# Fitting a minibinder to a terminase small subunit

The binder covers a largely helical surface of the terminase small subunit, where leucines, isoleucines and alanines lie among a few charged and polar side chains.

Target sequence: MALISQAEWARKHGFSRQYANQLIKEGTLKAVEGKVDEEQADMALAAIRDLSKTEKRSSQESTELSTLLLKTRIKNEMERGKLLEARAKVEIGELIAVDEVKQAAFNKARIVRDNLLNIPDRVANLLASVDDASKIHELLSQEIRNSLEGLSRDES

Starting minibinder: MKITSDDIDEILEFFADDEGEFAKEFKEKWSPLLEKLAKNGMSPKSIKIIFKFMKLAFKIFKFFS

Structure prediction before any mutation:
């Protein structure tokens, strides 16, 4: 409804221009030619403050953040691998179809899913004979790590 | 010293928002392990550790689904 410059909006709320620009980069604010919708920007600011209050949740929230970081890192490595391979094929006169790279990523994801589903079968007998929190932690940590190792291997 | 109904409710609540076929498959593989070990007298401390890793494995599983 009312368009104001991002600098004016930032000044009005006591923010630096850098902070307002960061919000635009993140997609939190929409800017057209350096201007923002004041009502939308105010609503986005209120949403940010609500999220900050909820970030102090239980250890379950901390576990979810760790999973999100791992997920993001895996996605970034897969995207980087696609770009590097495409450039190499162009330089030597070959092109890799995007579909082939997507199929390889799908197959690796399937392997990881199957490995995670099979953990209970692999550990059931060992866990039945062990009631030691430290050993259980070590065993399951290793099983999770082993399940993910298919992501870093070439096809064999 | 056994698994309480609160622990079981926590497990059920963790899966309640996910109705997908992948979540059902994951529960079918992992939940019986927790119940079996609890019936065999495994300590609540050890069961909670296994549950924590189950939740982590499910989050990774869901990401690849």
């Amino acid at each position: 409804m009312a368009l104001i410059s991002q600098a004016e909006w930032a000044r009005k709320h006591g923010f630096s221009r850098q902070y307002a620009n960061q919000l635009i980069k993140e997609g939190t604010l929409k800017a057209v030619e350096g201007k923002v919708d004041e009502e939308q920007a105010d609503m986005a600011l209120a949403a940010i403050r609500d999220l900050s209050k909820t970030e102090k949740r239980s250890s379950q929230e901390s576990t979810e953040l760790s999973t999100l970081l791992l997920k993001t890192r895996i996605k970034n490595e897969m995207e980087r691998g696609k770009l590097l391979e495409a450039r190499a094929k162009v330089e030597i006169g070959e092109l890799i179809a995007v579909d082939e790279v997507k199929q390889a990523a799908f197959n690796k994801a399937r392997i990881v899913r199957d490995n995670l589903l099979n953990i209970p079968d692999r550990v059931a007998n060992l866990l039945a004979s062990v009631d030691d929190a430290s050993k259980i932690h070590e065993l399951l940590s290793q099983e999770i790590r082993n399940s993910l190792e298919g992501l870093s291997r070439d096809e064999s | 010293m056994k698994i309480t109904s609160d622990d079981i409710d926590e497990i059920l609540e963790f899966f309640a928002d996910d109705e997908g076929e992948f979540a059902k498959e994951f529960k079918e593989k992992w939940s019986p392990l927790l119940e079996k070990l609890a019936k065999n007298g495994m300590s609540p401390k050890s069961i909670k550790i296994i549950f924590k890793f189950m939740k982590l494995a499910f989050k990774i599983f869901k990401f690849f689904s």

Every structure and binding outcome here comes from computation, not experiment. Each step substitutes binder residues in the running best, which carries on unchanged unless a replacement is stated. Residues named below with numbers up to 65 are the binder's, and higher numbers are the target's.

## Step 1: Lys29 to Arg, Lys55 to Tyr, Ile60 to Leu

Lys29 touches target Leu117 and pairs with Asp121. Ile60 contacts Leu70, Leu116 and Leu148, while Lys55 has no stable partner. Do these substitutions strengthen or weaken the complex?

Result: They are predicted to weaken it. Arg29 adds a hydrogen bond to Asn118, Tyr55 finds no partner, and Leu60 loses Leu70. Trp30 and Phe64 lose backbone-mediated hydrogen bonds, which may outweigh the gains.

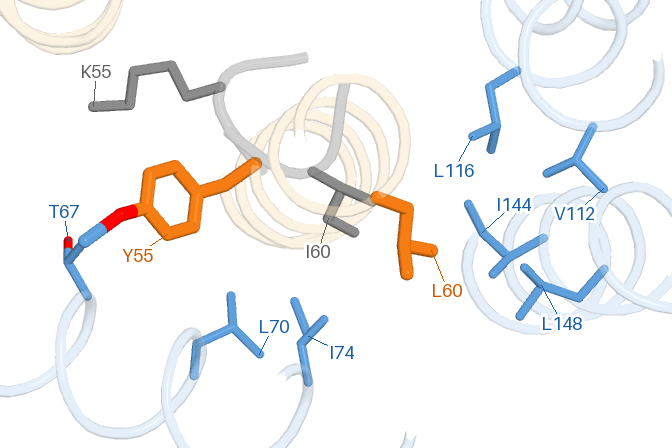
Ile60 to Leu and Lys55 to Tyr near target Leu70, Leu116 and Leu148, with old side chains gray, new ones orange and target residues blue. Here and below, any dashes link polar atoms that lie close in one sampled model; the discussion ignores those that don't recur across predictions.

## Step 2: Lys29 to Arg, Lys36 to Phe, Ser46 to Asn

Lys29 meets target Leu117 and Asp121, Lys36 lacks a stable contact, and Ser46 hydrogen-bonds to Asp131. Should we expect improvement?

Result: Yes, improvement is expected, and this becomes the running best. Arg29 keeps its salt bridge and hydrogen-bonds to Asn118 and the Leu117 backbone. Phe36 covers Ala124 and Ala128, while Asn46 trades Asp131 for Ile136. Small alanines leave room for a ring, so added burial may help, though no substitution is isolated.

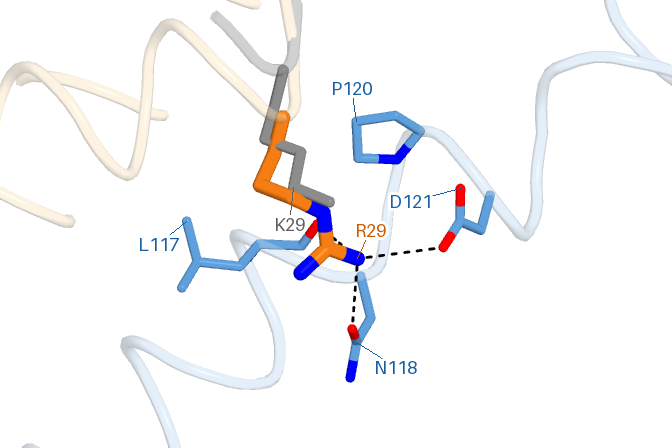
Lys29 to Arg beside target Leu117, Asn118 and Asp121.

## Step 3: Arg29 to Lys, Lys52 to His, Phe63 to Met

Arg29 bonds to target Leu117, Asn118 and Asp121. The other two now lack stable contacts. Can we order this variant without worrying about losing binding?

Result: Yes, predicted binding holds about steady, so the running best stays. The binder shifts, His52 grazes Met78 and Met63 meets Ile92. Lys29 keeps the salt bridge but drops arginine's extra hydrogen bonds, suggesting they are dispensable here.

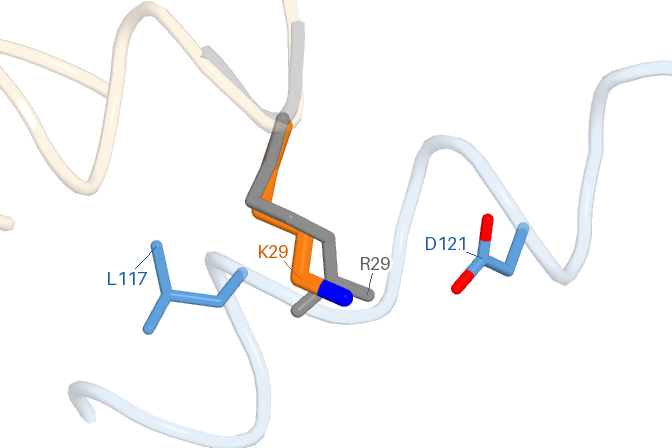
Overlay of Arg29 to Lys beside target Leu117 and Asp121.

## Step 4: Asn46 to Phe, Ile50 to Leu, Phe53 to His

Asn46 and Ile50 touch target Ile136, Ile50 also meets Leu140, and Phe53 covers His137, Leu140 and Ser141. Are these changes tolerated without loss of affinity?

Result: No, predicted affinity falls sharply, and the binder cannot be placed reliably. Reshaping three neighbors on one helix face may spoil their fit.

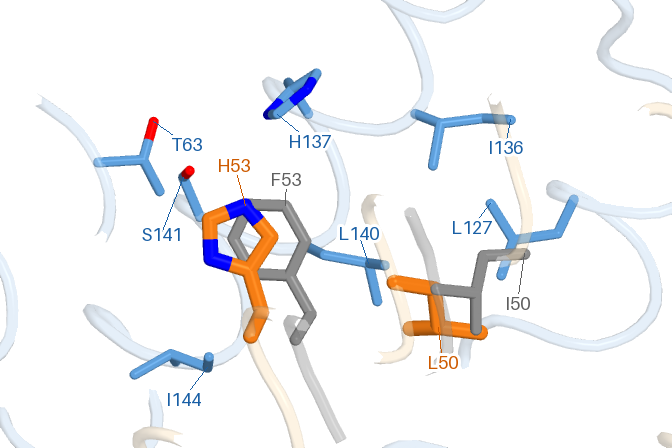
Overlay of Phe53 to His and Ile50 to Leu near target Ile136, His137 and Leu140.

## Step 5: Lys59 to Arg, Ile60 to Val, Phe61 to Ile

Ile60 touches target Leu116 and Leu148, and Phe61 spans Arg113, Leu116 and Leu117. Lys59 has no regular partner. Does the complex get stronger or weaker?

Result: Much weaker, in the prediction. Val60 swaps Leu148 for Ile92, Ile61 loses Leu117, and Arg59 stays unengaged. The smaller side chains probably underfill this hydrophobic patch.

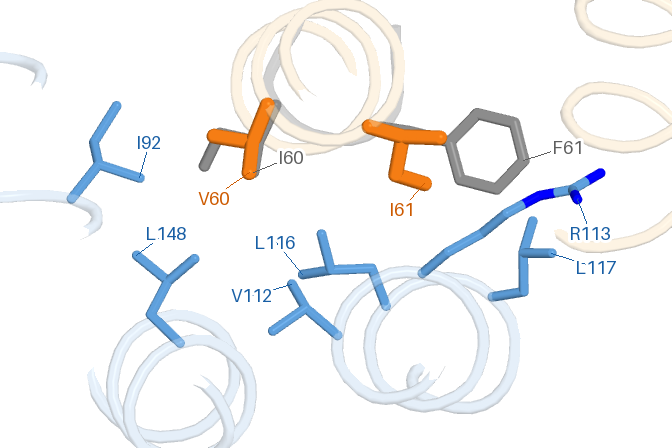
Overlay of Ile60 to Val and Phe61 to Ile near target Leu116, Leu117 and Leu148.

## Step 6: Asn46 to Asp, Phe61 to Gln, Phe63 to Trp

Asn46 touches target Ile136, Phe61 covers Arg113, Leu116 and Leu117, and Phe63 makes no lasting contact. Should the binder improve?

Result: No, expect a steep decline, with no dependable placement. Polar glutamine may suit the leucines poorly, and Asp46 could repel nearby Asp131.

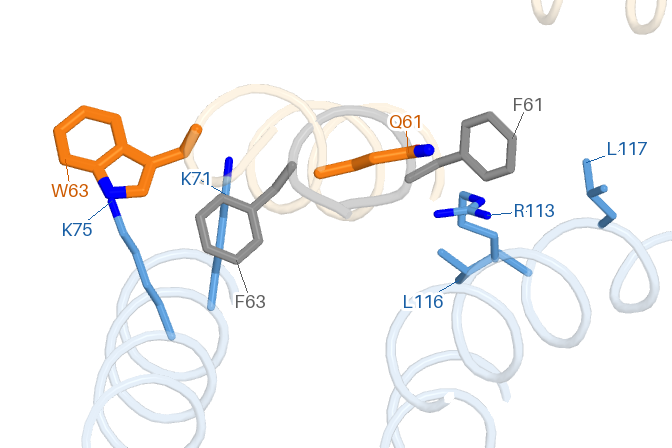
Overlay of Phe61 to Gln and Phe63 to Trp near target Lys71, Arg113 and Leu117.

## Step 7: Leu37 to Phe, Lys52 to Asn, Phe53 to Val

Leu37 rests on target Leu127 and Ala128, and Phe53 on His137, Leu140 and Ser141. Lys52 has no stable partner. Is this safe to order?

Result: No, binding is predicted to drop heavily. Val53 reaches only Leu140 and Ile144, and Asn52 stays unengaged. Phe37 gains Ala124 while Phe36 loses both alanines, suggesting that the rings compete for space.

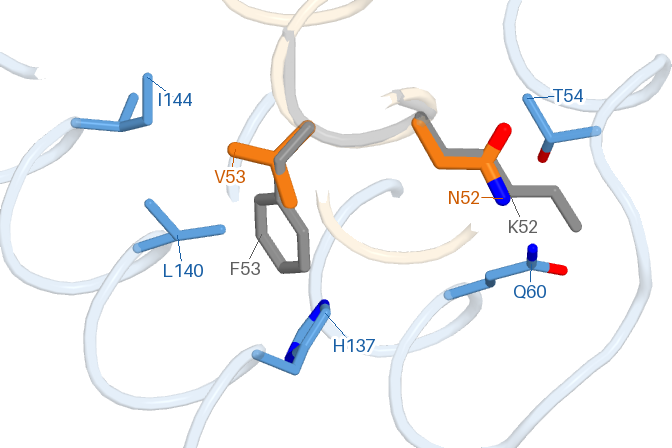
Overlay of Phe53 to Val and Lys52 to Asn near target His137, Leu140 and Ile144.

## Step 8: Trp30 to Leu, Leu37 to Phe, Ile60 to Trp

Trp30 hydrogen-bonds to the target's Leu116 backbone and contacts Ile119 and Pro120. Leu37 meets Leu127 and Ala128, and Ile60 meets Leu116 and Leu148. Is affinity preserved?

Result: No, modelled affinity is far lower and the binder's position is uncertain. Leucine cannot supply tryptophan's hydrogen bond, and the two new rings may crowd the interface.

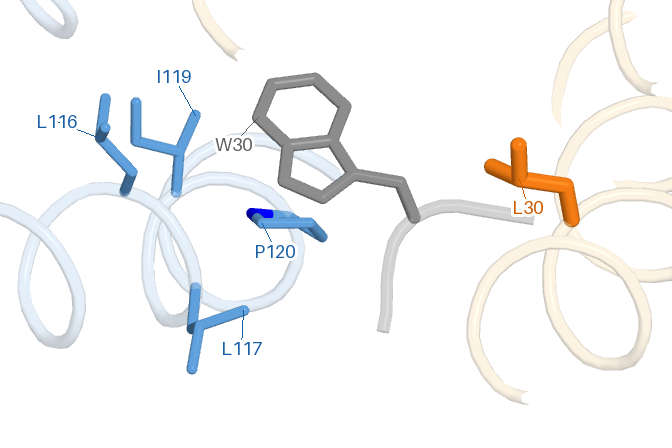
Overlay of Trp30 to Leu beside target Leu116, Ile119 and Pro120.

## Step 9: Asn46 to Gln, Phe64 to Pro, Ser65 to Ala

Phe64 contacts target Ala109, Val112 and Leu151, and its backbone hydrogen-bonds to Arg113. Asn46 touches Ile136, and Ser65 brushes Arg113. Do the substitutions strengthen or weaken binding?

Result: They greatly weaken predicted binding, leaving no trustworthy arrangement. Proline removes the aromatic ring and may distort the helix end.

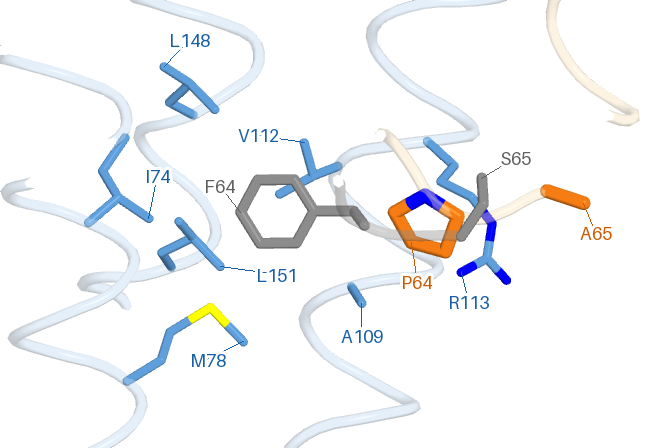
Overlay of Phe64 to Pro and Ser65 to Ala near target Val112, Arg113 and Leu151.

## Step 10: Leu56 to Asp, Phe64 to Ile, Ser65 to Ala

Leu56 touches target Ile144, Phe64 sits among Ala109, Val112, Arg113 and Leu151, and Ser65 grazes Arg113. Would we expect a better binder?

Result: No, expect a much poorer one. The binder shifts, and Asp56 and Ala65 lack stable contacts. Ile64 keeps the hydrophobic partners but loses the Arg113 bond. Aspartate's charge probably suits Ile144 poorly.

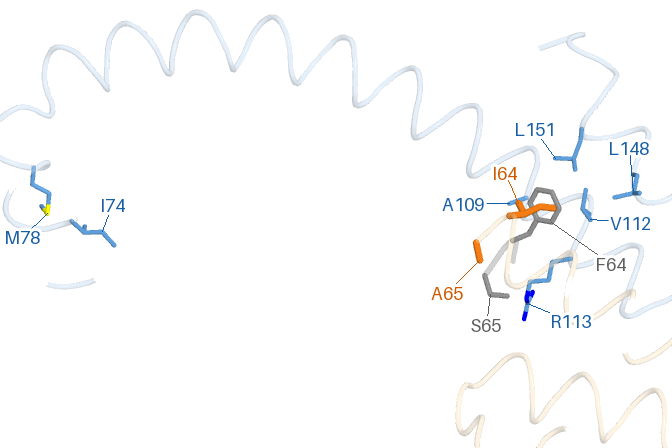
Phe64 to Ile and Ser65 to Ala near target Ala109, Val112 and Arg113.

## Step 11: Phe26 to Leu, Leu37 to Ala, Leu56 to Lys

Phe26 contacts target Leu117, Leu37 meets Leu127 and Ala128, and Leu56 meets Ile144. Can we order this without risking binding?

Result: No, predicted binding drops steeply. Leu26 keeps Leu117, but Ala37 and Lys56 lose their partners. Phe22 gains target contacts, apparently too little to offset the lost hydrophobic packing.

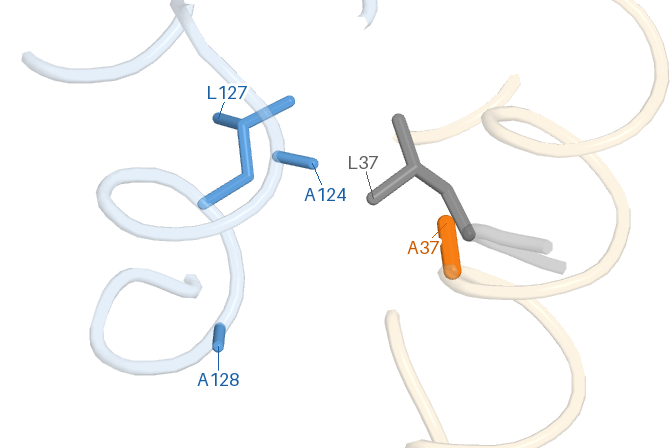
Leu37 to Ala beside target Ala124, Leu127 and Ala128.

## Step 12: Phe26 to Leu, Trp30 to Phe, Ser65 to Tyr

Phe26 touches target Leu117, Trp30 engages Leu116, Ile119 and Pro120, and Ser65 skims Arg113. Are the substitutions tolerated?

Result: No, much predicted affinity is lost. Leu26 keeps its contact, Tyr65 has none, and Phe30 retains only Pro120. Phenylalanine lacks tryptophan's reach and ring NH, which may explain part of the loss.

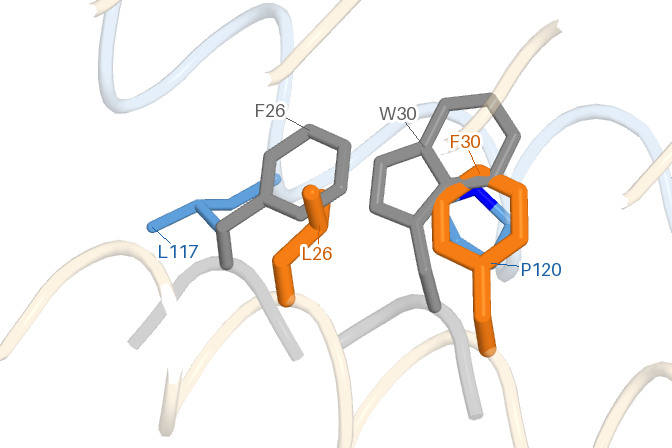
Overlay of Trp30 to Phe and Phe26 to Leu near target Leu117 and Pro120.

## Step 13: Asn46 to Gln, Phe61 to Gln, Phe64 to Leu

Asn46 meets target Ile136, while the two phenylalanines cover the patch around Val112, Arg113 and Leu116. Is the complex strengthened or weakened?

Result: It is predicted to be far weaker, with no reliable binding position. Removing both rings plausibly strips away too much nonpolar surface.

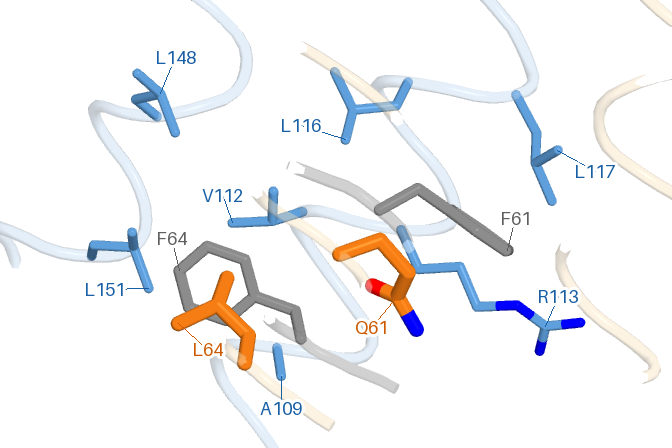
Phe64 to Leu and Phe61 to Gln near target Val112, Arg113 and Leu116.

## Step 14: Phe36 to Tyr, Ile49 to Glu, Phe64 to Lys

Phe36 covers target Ala124 and Ala128, Ile49 touches Ala133, and Phe64 engages Ala109, Val112, Arg113 and Leu151. Should we expect a gain?

Result: No, expect a large decline. The binder shifts, and Tyr36 adds a hydrogen bond to Asn125. Glu49 only grazes Ala133 and Ile136, and Lys64 keeps just Leu151. Charges at these nonpolar sites likely cost more than the bond returns.

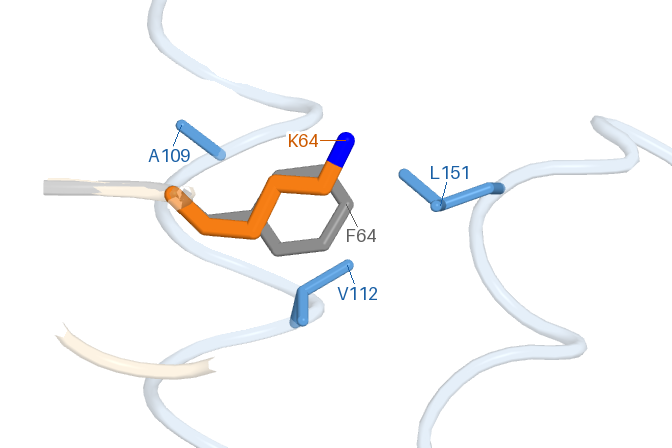
Overlay of Phe64 to Lys beside target Ala109, Val112 and Leu151.

## Step 15: Leu56 to Pro, Phe61 to Leu, Phe64 to Gln

Leu56 contacts target Ile144, and Phe61 and Phe64 cover the surface around Arg113. Could we order this and keep binding?

Result: No, computed binding falls greatly, and the binder's placement is unresolved. A mid-helix proline could disrupt the fold, compounding the loss of both rings.

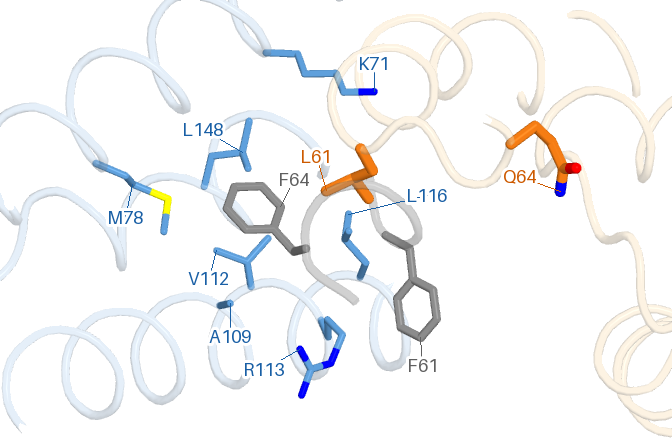
Overlay of Phe61 to Leu and Phe64 to Gln near target Val112, Arg113 and Leu116.

## Step 16: Met1 to Ser, Phe22 to Asp, Phe53 to Tyr

Phe53 lies against target His137, Leu140 and Ser141. Met1 and Phe22 have no stable contacts. Is this tolerated without loss of affinity?

Result: Yes, predicted affinity even improves, making this the running best. Tyr53 keeps those partners, adds Ile144 and hydrogen-bonds to His137. Its ring and hydroxyl seem to suit this partly polar site. Ser1 and Asp22 stay unengaged but could contribute indirectly.

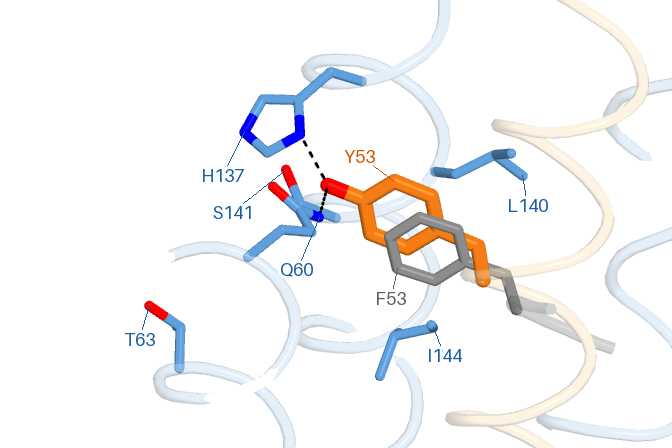
Phe53 to Tyr beside target His137, Leu140, Ser141 and Ile144.

## Step 17: Phe26 to Glu, Ile50 to Val, Leu56 to Phe

Phe26 touches target Leu117, Ile50 meets Ile136 and Leu140, and Leu56 meets Ile144. Do these changes strengthen or weaken the complex?

Result: They weaken it severely in the model, which finds no convincing placement. A charge facing Leu117 and resized hydrophobic side chains could each contribute.

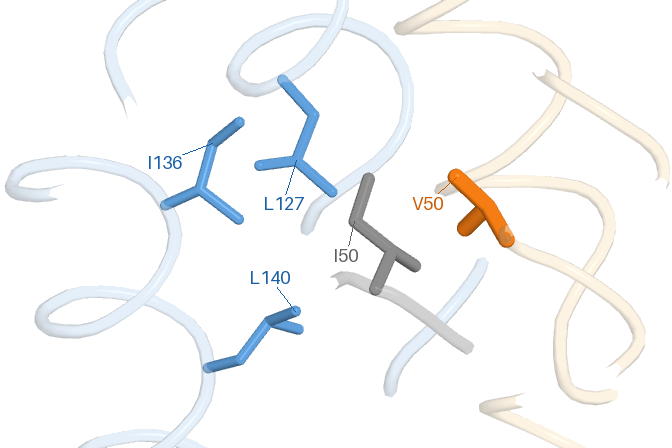
Overlay of Ile50 to Val near target Leu127, Ile136 and Leu140.

## The overall best

The design from step 16 is predicted to bind far better than the start, with a confidently modelled interface. It carries Arg29, Phe36 and Asn46 from step 2, plus Ser1, Asp22 and Tyr53.

Final sequence: SKITSDDIDEILEFFADDEGEDAKEFKERWSPLLEFLAKNGMSPKNIKIIFKYMKLAFKIFKFFS

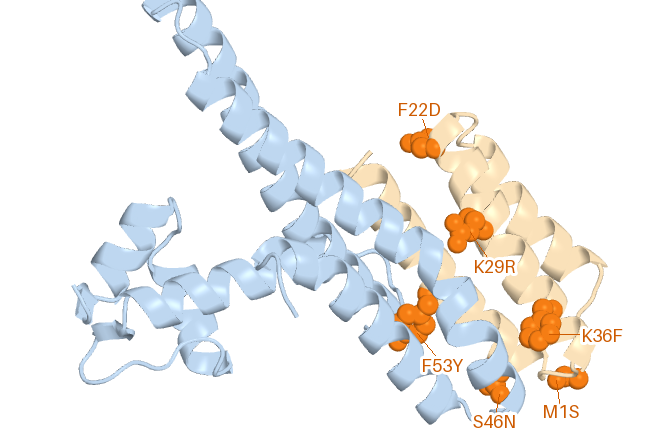
The final complex, with the target pale blue, the binder pale orange and side chains that differ from the start as orange spheres.

## What this target wants

The predictions favor broad hydrophobic coverage from two binder helices. On one, they favor Phe26 against target Leu117, Trp30 bonded to the Leu116 backbone, and Phe36 with Leu37 over Ala124, Leu127 and Ala128. On the other, aliphatic Ile49, Ile50, Leu56 and Ile60 follow the target from Ala133 to Leu148, and aromatic Phe61 and Phe64 cover the patch around Arg113.

Polar groups are favored where they have partners: a positive charge at binder position 29 for Asp121, Tyr53 for His137, and Asn46, which bonds to Asp131 in the final model.

The predictions disfavor shrinking the aromatic anchors, putting charges against nonpolar patches, adding helix prolines and enlarging Leu37 beside Phe36. Because substitutions always come in groups, each single-position preference remains an inference.